The target is a heavy-metal-associated domain-containing protein from Betaproteobacteria, or possibly one domain of it: MEHRINIQGMSCGGCTAAVERTIVAVQGVEKVAVSLADQAAQVVFDPAVTTLATIEAAIEAAGYDVVR

The starting binder is an antibody Fv: VH: EVQLVESGPALVKPTQTLTLTCSFSGFSLDTSEDDVSWIRQPPGKALEWLALIGYDDDDDYITYSSSLKTRLTISKDTSKSQVVLTMTNMDPVDTATYYCARTPLGKLYNYGPLDLWGRGTLVTVSS VL: QPVLTQPPSASGTPGQRVTISCSGSSSNIGIFYVSWYQQVPGTAPKLLIYGNNKRPSGVPDRFSGSKSATSASLAISGLQSEDEADYYCAAPDLSLGGNPVFGGGTKLTVL

A model of the two together, with the target as the first chain:
């Protein structure tokens, strides 16, 4: 399953790395690409293993705001 | 061969600042996208993660244990292949073996573990 | 109280199968990958299992990992005297901002 997550508060390259490290640690995430320019993460995940809400909660726990 | 080696004082007095150096070879924090963490282990007790520093384009990524954040500073000197940890206001409860370890963050989807550890350095905090 | 709970000790005889549990929550093991570390007394920890159930190069296939809901398990089949060590689980935790946490450790004795 592929989904784009809009993320507010990514102001630098370190922020994209923090978001990427957080998302890739979630079980069931297969691919992640974080774009500072787009203020977004593109994620591919197995919906039998995890949910979009779980991935978004991890991003928010790391200190970033998910825009829905 | 990839290696990490910790160095620093074996003995520190209470209230002093501890400075530890992790010297590494066989990878680069500028180009390898590997992270370095510090972990400690009091004698006979469990492992405790302290801090992480990693590379991201032009900026460092840094995170600290929330309970120790005010006492910790981590930095790197890529020209010397070193990571430095500073911990202020040392107390006897901080007596522990201190390890540095690598996390390969690269392009592996299910990584994050510490795949390579230094031998550790014992720091005793005693009056 | 550790965030990840392991039994403080475990034991077995050579040739037996031993399991070591790691009990967590929906804020750590329930959503994040688990790793396991072996620490032989007097040495640094060594990565044993990552990604819940994967072995790095050089780790014998008699070590295996599994995960169910909010708990993880390390299994050692064909137990050998050299397996006597401390074993730690680890995972990130949401309540710690996604930072990693270790279990309390399990001392395995080979009888």
């Amino acid at each position: 399953m592929e989904h784009r997550i809009n993320i507010q508060g990514m102001s630098c390259g370190g922020c994209t790395a923090a978001v990427e490290r957080t998302i890739v640690a979630v079980q069931g995430v297969e691919k992640v690409a974080v774009s500072l320019a787009d203020q977004a993460a593109q994620v591919v995940f197995d919906p039998a293993v995890t949910t979009l809400a779980t991935i978004e909660a991890a991003i928010e726990a790391a200190g970033y705001d998910v825009v829905r | 061969e990839v290696q990490l080696v910790e160095s620093g004082p074996a003995l520190v007095k209470p209230t002093q600042t501890l400075t530890l150096t992790c010297s590494f070879s066989g990878f680069s924090l500028d180009t390898s996208e590997d992270d370095v963490s510090w972990i400690r282990q009091p004698p006979g007790k469990a492992l405790e993660w302290l801090a992480l520093i990693g590379y991201d384009d032009d900026d460092d990524y840094i995170t600290y244990s929330s309970s120790l954040k005010t006492r910790l500073t981590i930095s790197k000197d890529t020209s010397k292949s070193q990571v430095v940890l500073t911990m202020t206001n040392m107390d006897p409860v901080d007596t522990a073996t201190y390890y540095c370890a690598r996390t390969p963050l690269g392009k592996l989807y299910n990584y994050g573990p510490l795949d390579l550890w230094g031998r550790g350095t014992l720091v005793t905090v005693s009056s | 109280q550790p965030v990840l709970t392991q039994p403080p000790s475990a034991s077995g005889t050579p040739g037996q199968r031993v399991t070591i549990s790691c009990s967590g929550s929906s804020s750590n093991i329930g959503i994040f990958y688990v790793s396991w570390y072996q620490q032989v007394p007097g040495t640094a920890p060594k990565l044993l299992i990552y990604g819940n159930n994967k072995r790095p190069s050089g780790v014998p296939d008699r070590f295996s990992g599994s995960k169910s809901a909010t708990s993880a398990s390390l299994a050692i089949s064909g137990l050998q005297s050299e397996d006597e060590a401390d074993y730690y689980c680890a995972a990130p935790d949401l309540s710690l901002g996604g930072n990693p946490v270790f279990g309390g450790g399990t001392k395995l004795t080979v009888l």

Binder residues carry HC or LC, for heavy or light chain, and are numbered sequentially along each chain. Residues without a prefix belong to the target. Every structure and change in binding described here is a computer prediction, with no measurement behind it.

The site is largely helical and rich in small residues. The heavy chain covers G13, G14, A17, A18 and the charged R21. The light chain takes A25, the following loop of V26, Q27 and G28, and a second helical stretch bearing T54, A58 and A61. Each round mutates the running best and is compared with it.

## Round 1: LC Y33M

LC Y33, in CDR-L1, lies against A25, V26 and Q27 and hydrogen-bonds to the backbones of A25 and G28. With methionine here, the design ranks lower, and the starting design stays.

The model cannot place this variant with confidence, so there are no new contacts to read. Methionine lacks tyrosine's flat ring and hydroxyl, and either might matter against this loop.

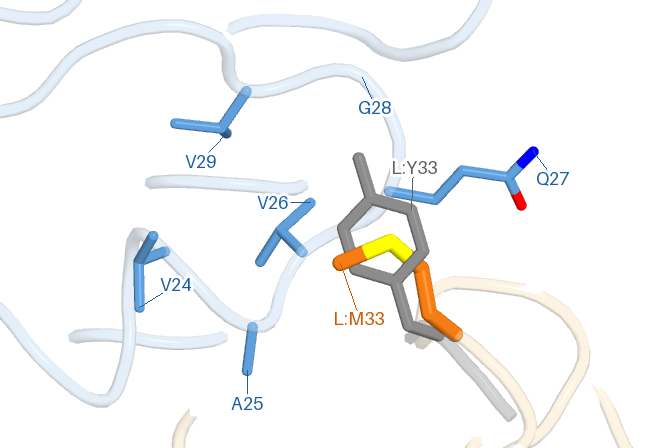
LC Y33M beside target residues V24 to V29, with the old side chain gray, the new one orange and the target blue. Throughout, dashed lines are the polar contacts of just the one model drawn; the text follows the consensus of the predictions, so the two can differ.

## Round 2: HC D60R and LC G98V

Neither HC D60, in CDR-H2, nor LC G98, in CDR-L3, has a lasting contact with the target. The double mutant ranks far higher and becomes the running best.

LC V98 now rests on T22 and A61, while HC R60 makes no regular contact. HC D56 loses its contacts with G13, G14 and A17. A compact hydrophobic side chain bridging two helices is a plausible source of the gain, but the charge reversal arrives with it, so the credit cannot be divided.

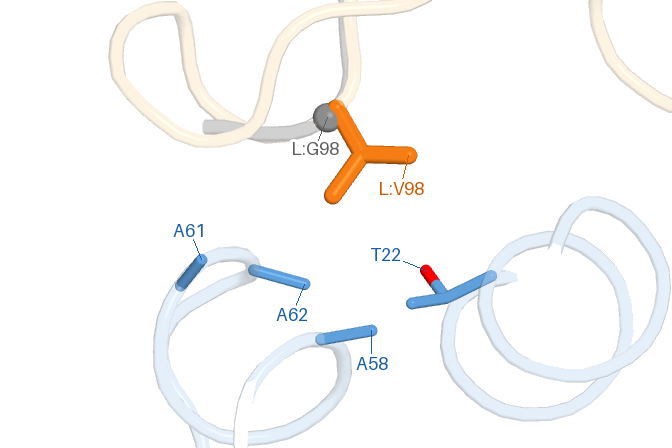
LC G98V with target residues T22, A58, A61 and A62.

## Round 3: LC Y33M

The methionine swap returns on the new background, where LC Y33 touches Q27 and hydrogen-bonds to the G28 backbone. By the model, the result is less likely to bind, and tyrosine stays.

LC M33 still touches Q27, but the bond to G28 is gone. Losing out on two backgrounds suggests that a flexible, nonpolar chain is a poor substitute for tyrosine here.

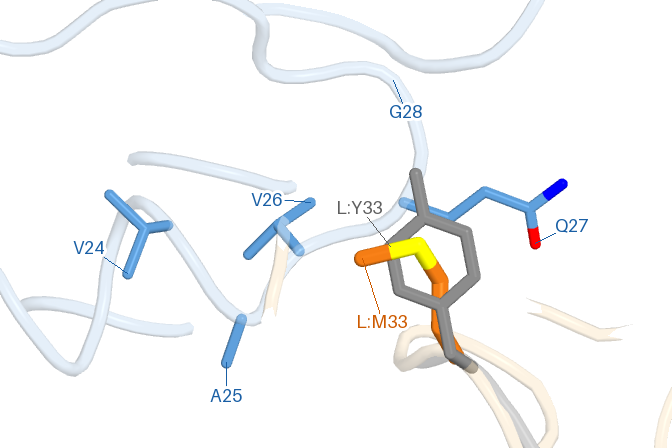
LC Y33M with target residues V24 to G28.

## Round 4: HC D35E and LC I31V

HC D35, in CDR-H1, forms a salt bridge with R21. LC I31, in CDR-L1, nestles against V26 and T54 and shares a backbone hydrogen bond with Q27. Together, the mutations rank higher, and both are carried forward.

HC E35 keeps the salt bridge and also lies against R21, probably helped by its extra methylene. LC V31 preserves isoleucine's contacts with one carbon fewer. Either change, or both, could be responsible.

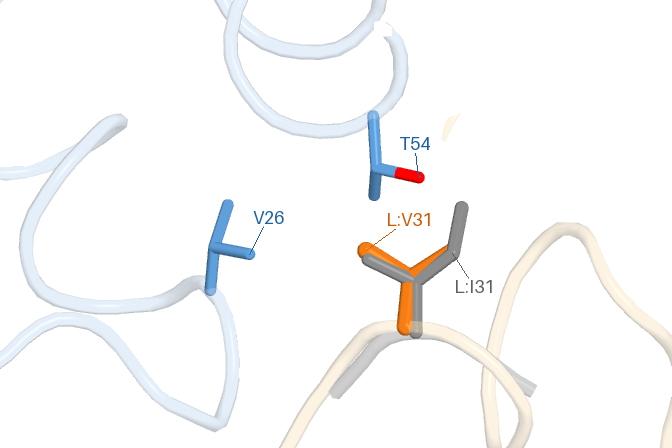
LC I31V with target residues V26 and T54.

## Round 5: LC F32I

LC F32, in CDR-L1, sits on A25 and V26. Isoleucine makes the design far less likely to bind, by the model, so phenylalanine remains.

LC I32 touches the same residues and adds a backbone hydrogen bond to Q27. Nearby, LC Y33 gains V26, while LC V31 loses it and LC V98 loses A61. These shifts hardly explain so large a drop, though the broad ring may help seat the neighboring side chains.

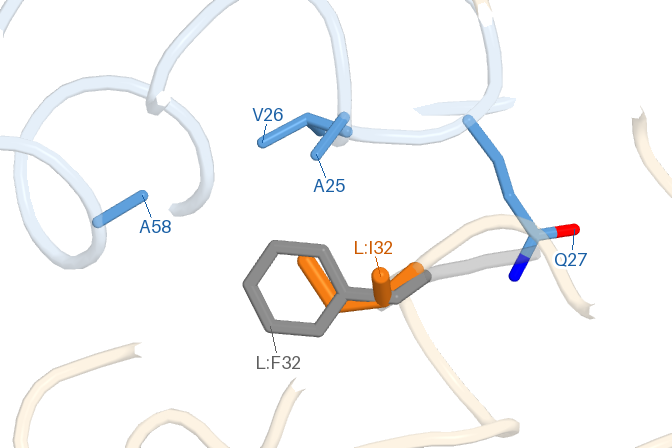
LC F32I with target residues A25, V26, Q27 and A58.

## Round 6: HC E35W and LC V31L

HC E35 holds the salt bridge to R21, and LC V31 touches V26 and T54. This pair of mutations ranks far lower and is dropped.

HC W35 leans on A17 and R21 but cannot form a salt bridge, and HC Y61 loses A17. LC L31 keeps its backbone bond to Q27 while letting go of V26 and T54, perhaps because leucine branches farther from the backbone than valine or isoleucine. Both sites lose something, so neither can take the blame alone.

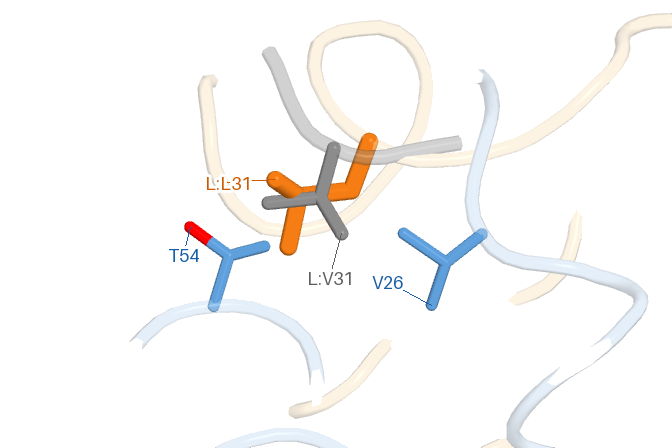
LC V31L with target residues V26 and T54.

## Round 7: HC Y111V

HC Y111, in CDR-H3, has no consistent contact with the target. The valine variant ranks lower and is set aside.

HC V111 only grazes V24. Elsewhere, HC D56 gains G14, HC L105 gains R21, and LC G30 forms a backbone hydrogen bond to Q27. The contacts do not account for the drop, so the tyrosine may be supporting the shape of its own loop.

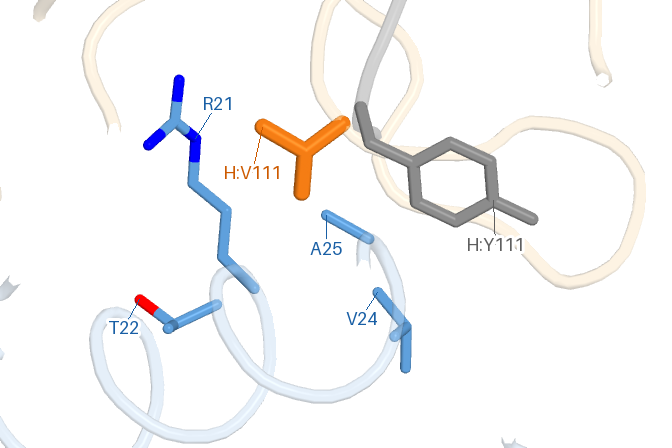
HC Y111V with target residues R21, T22, V24 and A25.

## Round 8: LC L96Q

LC L96, in CDR-L3, does not regularly touch the target. With glutamine, the design is more likely to bind, by the model, and takes over as the running best.

LC Q96 stays off the target too. HC D56 gains contact with G14, but that also happens in round 7, so it is a weak explanation. A polar side chain may simply suit this loop position better.

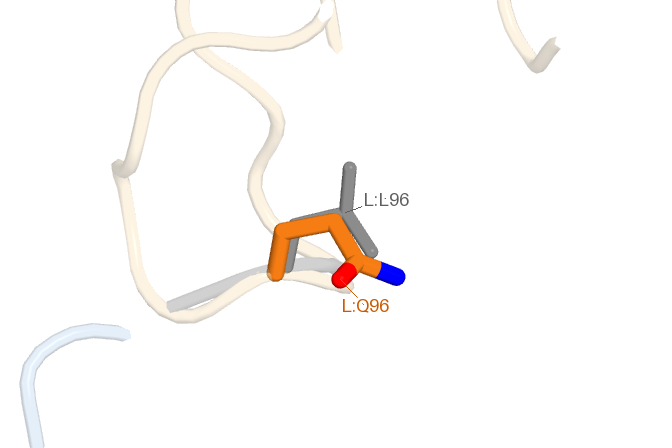
LC L96Q, with no target residue close enough to draw.

## Round 9: HC E33D and HC K107E

HC E33, in CDR-H1, and HC K107, in CDR-H3, both lack stable target contacts. The ranking barely moves, and the running best stands.

Neither replacement engages the target. HC D56 stops resting on G14 and LC Y33 on A25, at no evident cost.

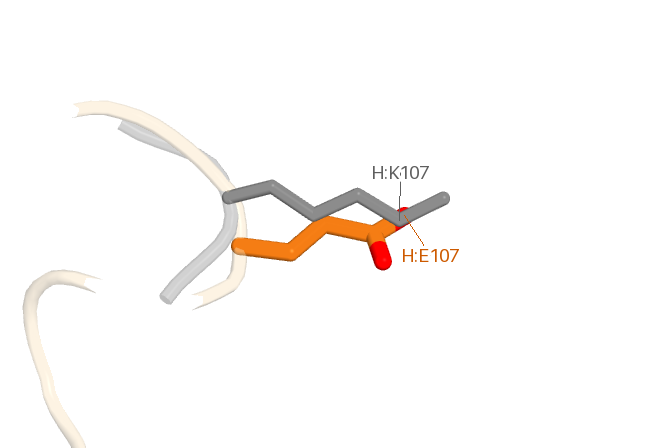
HC K107E, with no target residue within drawing range.

## Round 10: LC P100S

LC P100, in CDR-L3, makes no sustained contact. Serine leaves the design about as likely to bind, by the model, and is not adopted.

LC S100 is also out of contact. HC D59 loses C12, LC Y33 loses A25, and LC V98 loses A61. Proline's rigidity seems dispensable here.

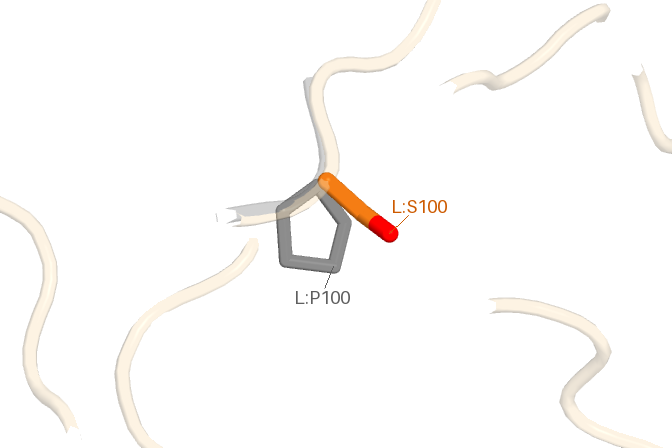
LC P100S, with no target residue near enough to show.

## Round 11: LC K54N and LC P92L

Neither LC K54, in CDR-L2, nor LC P92, in CDR-L3, has a firm contact with the target. The variant ranks about level with the running best, which stays.

LC N54 remains off the target, and LC L92 just brushes A25. LC V98 trades A58 for A62, and HC D59 loses C12. So light a touch from leucine probably buries too little surface to matter.

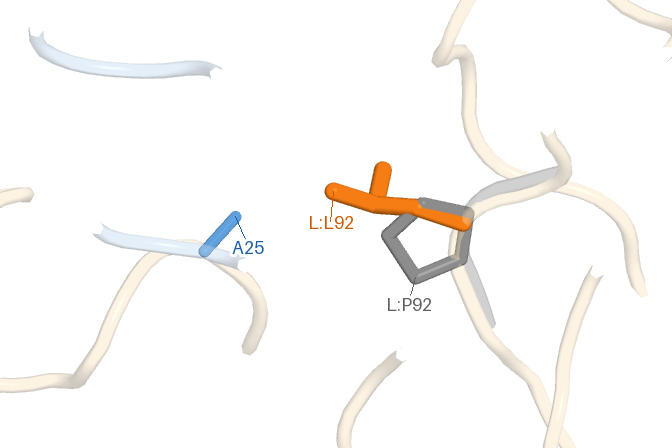
LC P92L with target residue A25.

## Round 12: HC L114F and LC P92L

LC P92L now comes with a mutation at HC L114, a CDR-H3 residue that likewise lacks a steady contact. There is no clear change in rank, and neither is kept.

HC F114 finds no partner on the target, while LC L92 again skims A25 and LC V98 again moves from A58 to A62. HC D58 replaces HC D59 against C12, and LC Y33 loses A25. The extra hydrophobic bulk seems to add little.

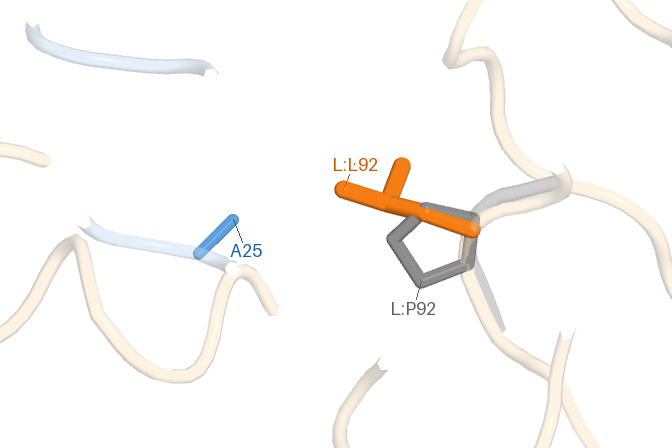
LC P92L beside target residue A25.

## Round 13: LC V31W

LC V31 fits against V26 and T54, with its backbone bonded to Q27. Tryptophan ranks far lower, and valine is retained.

LC W31 keeps Q27 and T54 and reaches A57, but loses V26. LC Y33 trades A25 for a hydrogen bond to the G28 backbone, LC V98 loses A61, and HC D59 loses C12. Like leucine, tryptophan gives up V26, which suggests this spot suits side chains that branch close to the backbone.

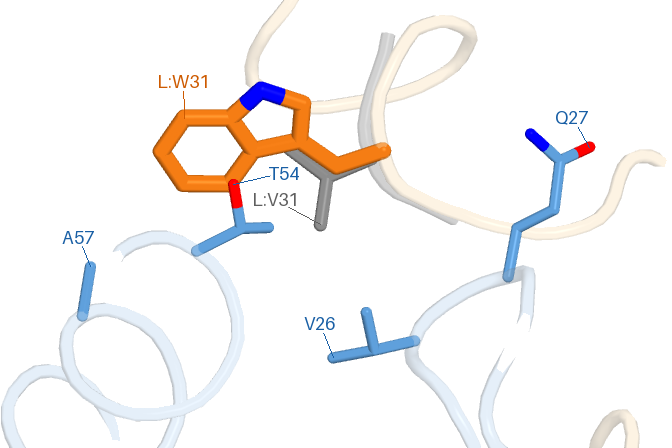
LC V31W with target residues V26, Q27, T54 and A57.

## Round 14: HC K107E

HC K107, still without a regular target contact, is now mutated alone. The design ranks about the same, so lysine stays.

HC E107 does not engage the target, and the lost contacts with C12, G14 and A25 carry no clear penalty. As in round 9, the charge here appears unimportant.

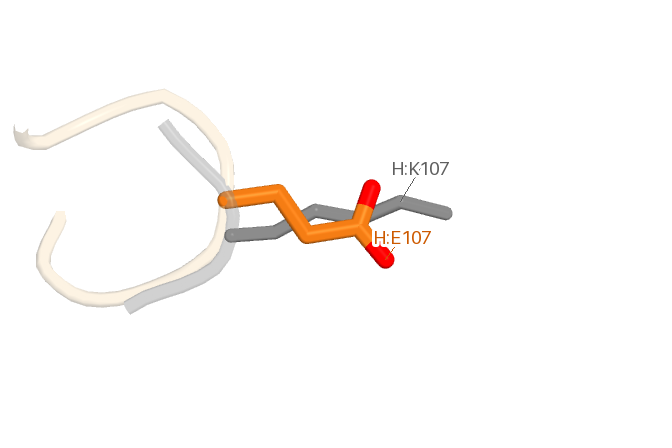
HC K107E, with no target residue close enough to appear.

## Round 15: HC E33D and HC D56G

HC E33 has no steady partner, whereas HC D56, in CDR-H2, touches G14 and hydrogen-bonds to its backbone. By the model, the likelihood of binding is essentially unchanged, and the running best holds.

Neither HC D33 nor HC G56 has a lasting contact. Since HC E33D also appears in a neutral round earlier, the bond to G14 probably contributes little.

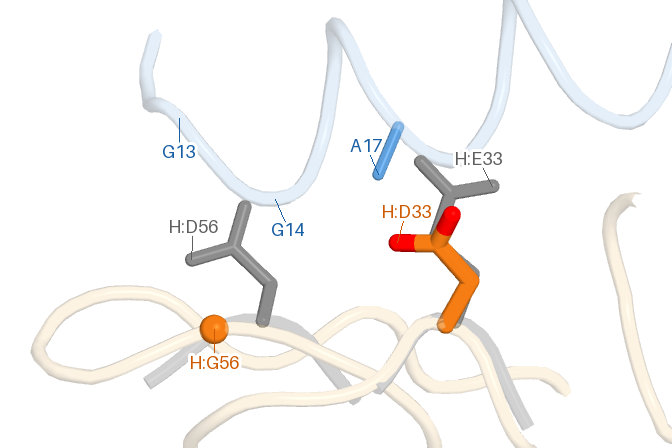
HC D56G and HC E33D with target residues G13, G14 and A17.

The overall best is the round 8 design, carrying HC D35E, HC D60R, LC I31V, LC L96Q and LC G98V. It ranks far higher than the start, and its interface is predicted with confidence.

Its sequence is: VH: EVQLVESGPALVKPTQTLTLTCSFSGFSLDTSEDEVSWIRQPPGKALEWLALIGYDDDDRYITYSSSLKTRLTISKDTSKSQVVLTMTNMDPVDTATYYCARTPLGKLYNYGPLDLWGRGTLVTVSS VL: QPVLTQPPSASGTPGQRVTISCSGSSSNIGVFYVSWYQQVPGTAPKLLIYGNNKRPSGVPDRFSGSKSATSASLAISGLQSEDEADYYCAAPDLSQGVNPVFGGGTKLTVL

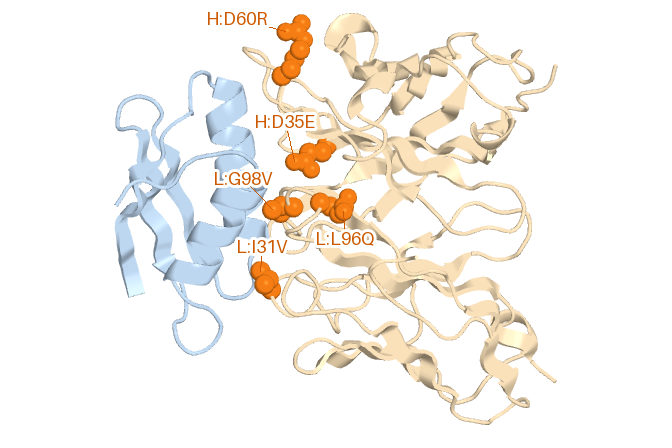
The final complex, with the target pale blue, the binder pale orange and side chains that differ from the start as orange spheres.

The predictions favor a close fit between CDR-L1 and the target's A25 to Q27 stretch. That means a beta-branched side chain at LC 31 against V26 and T54, phenylalanine at LC 32 and tyrosine at LC 33. LC N52 and LC K67 add hydrogen bonds to Q27. Compact hydrophobic side chains suit the alanine-rich helical surface, with LC L94 and LC V98 covering A58 and A61 and the valine also reaching T22. R21 appears to want an acidic partner at HC 35, flanked by HC Y61 and HC L105.

The model disfavors tryptophan, and possibly leucine, at LC 31, as well as the nonaromatic replacements tried at LC 32, LC 33 and HC 111. Giving up the R21 salt bridge looks risky, while the contacts around C12 and G14 seem optional. Positions without steady contacts are often indifferent, but the preference for glutamine at LC 96 and tyrosine at HC 111 shows that they can still affect predicted binding.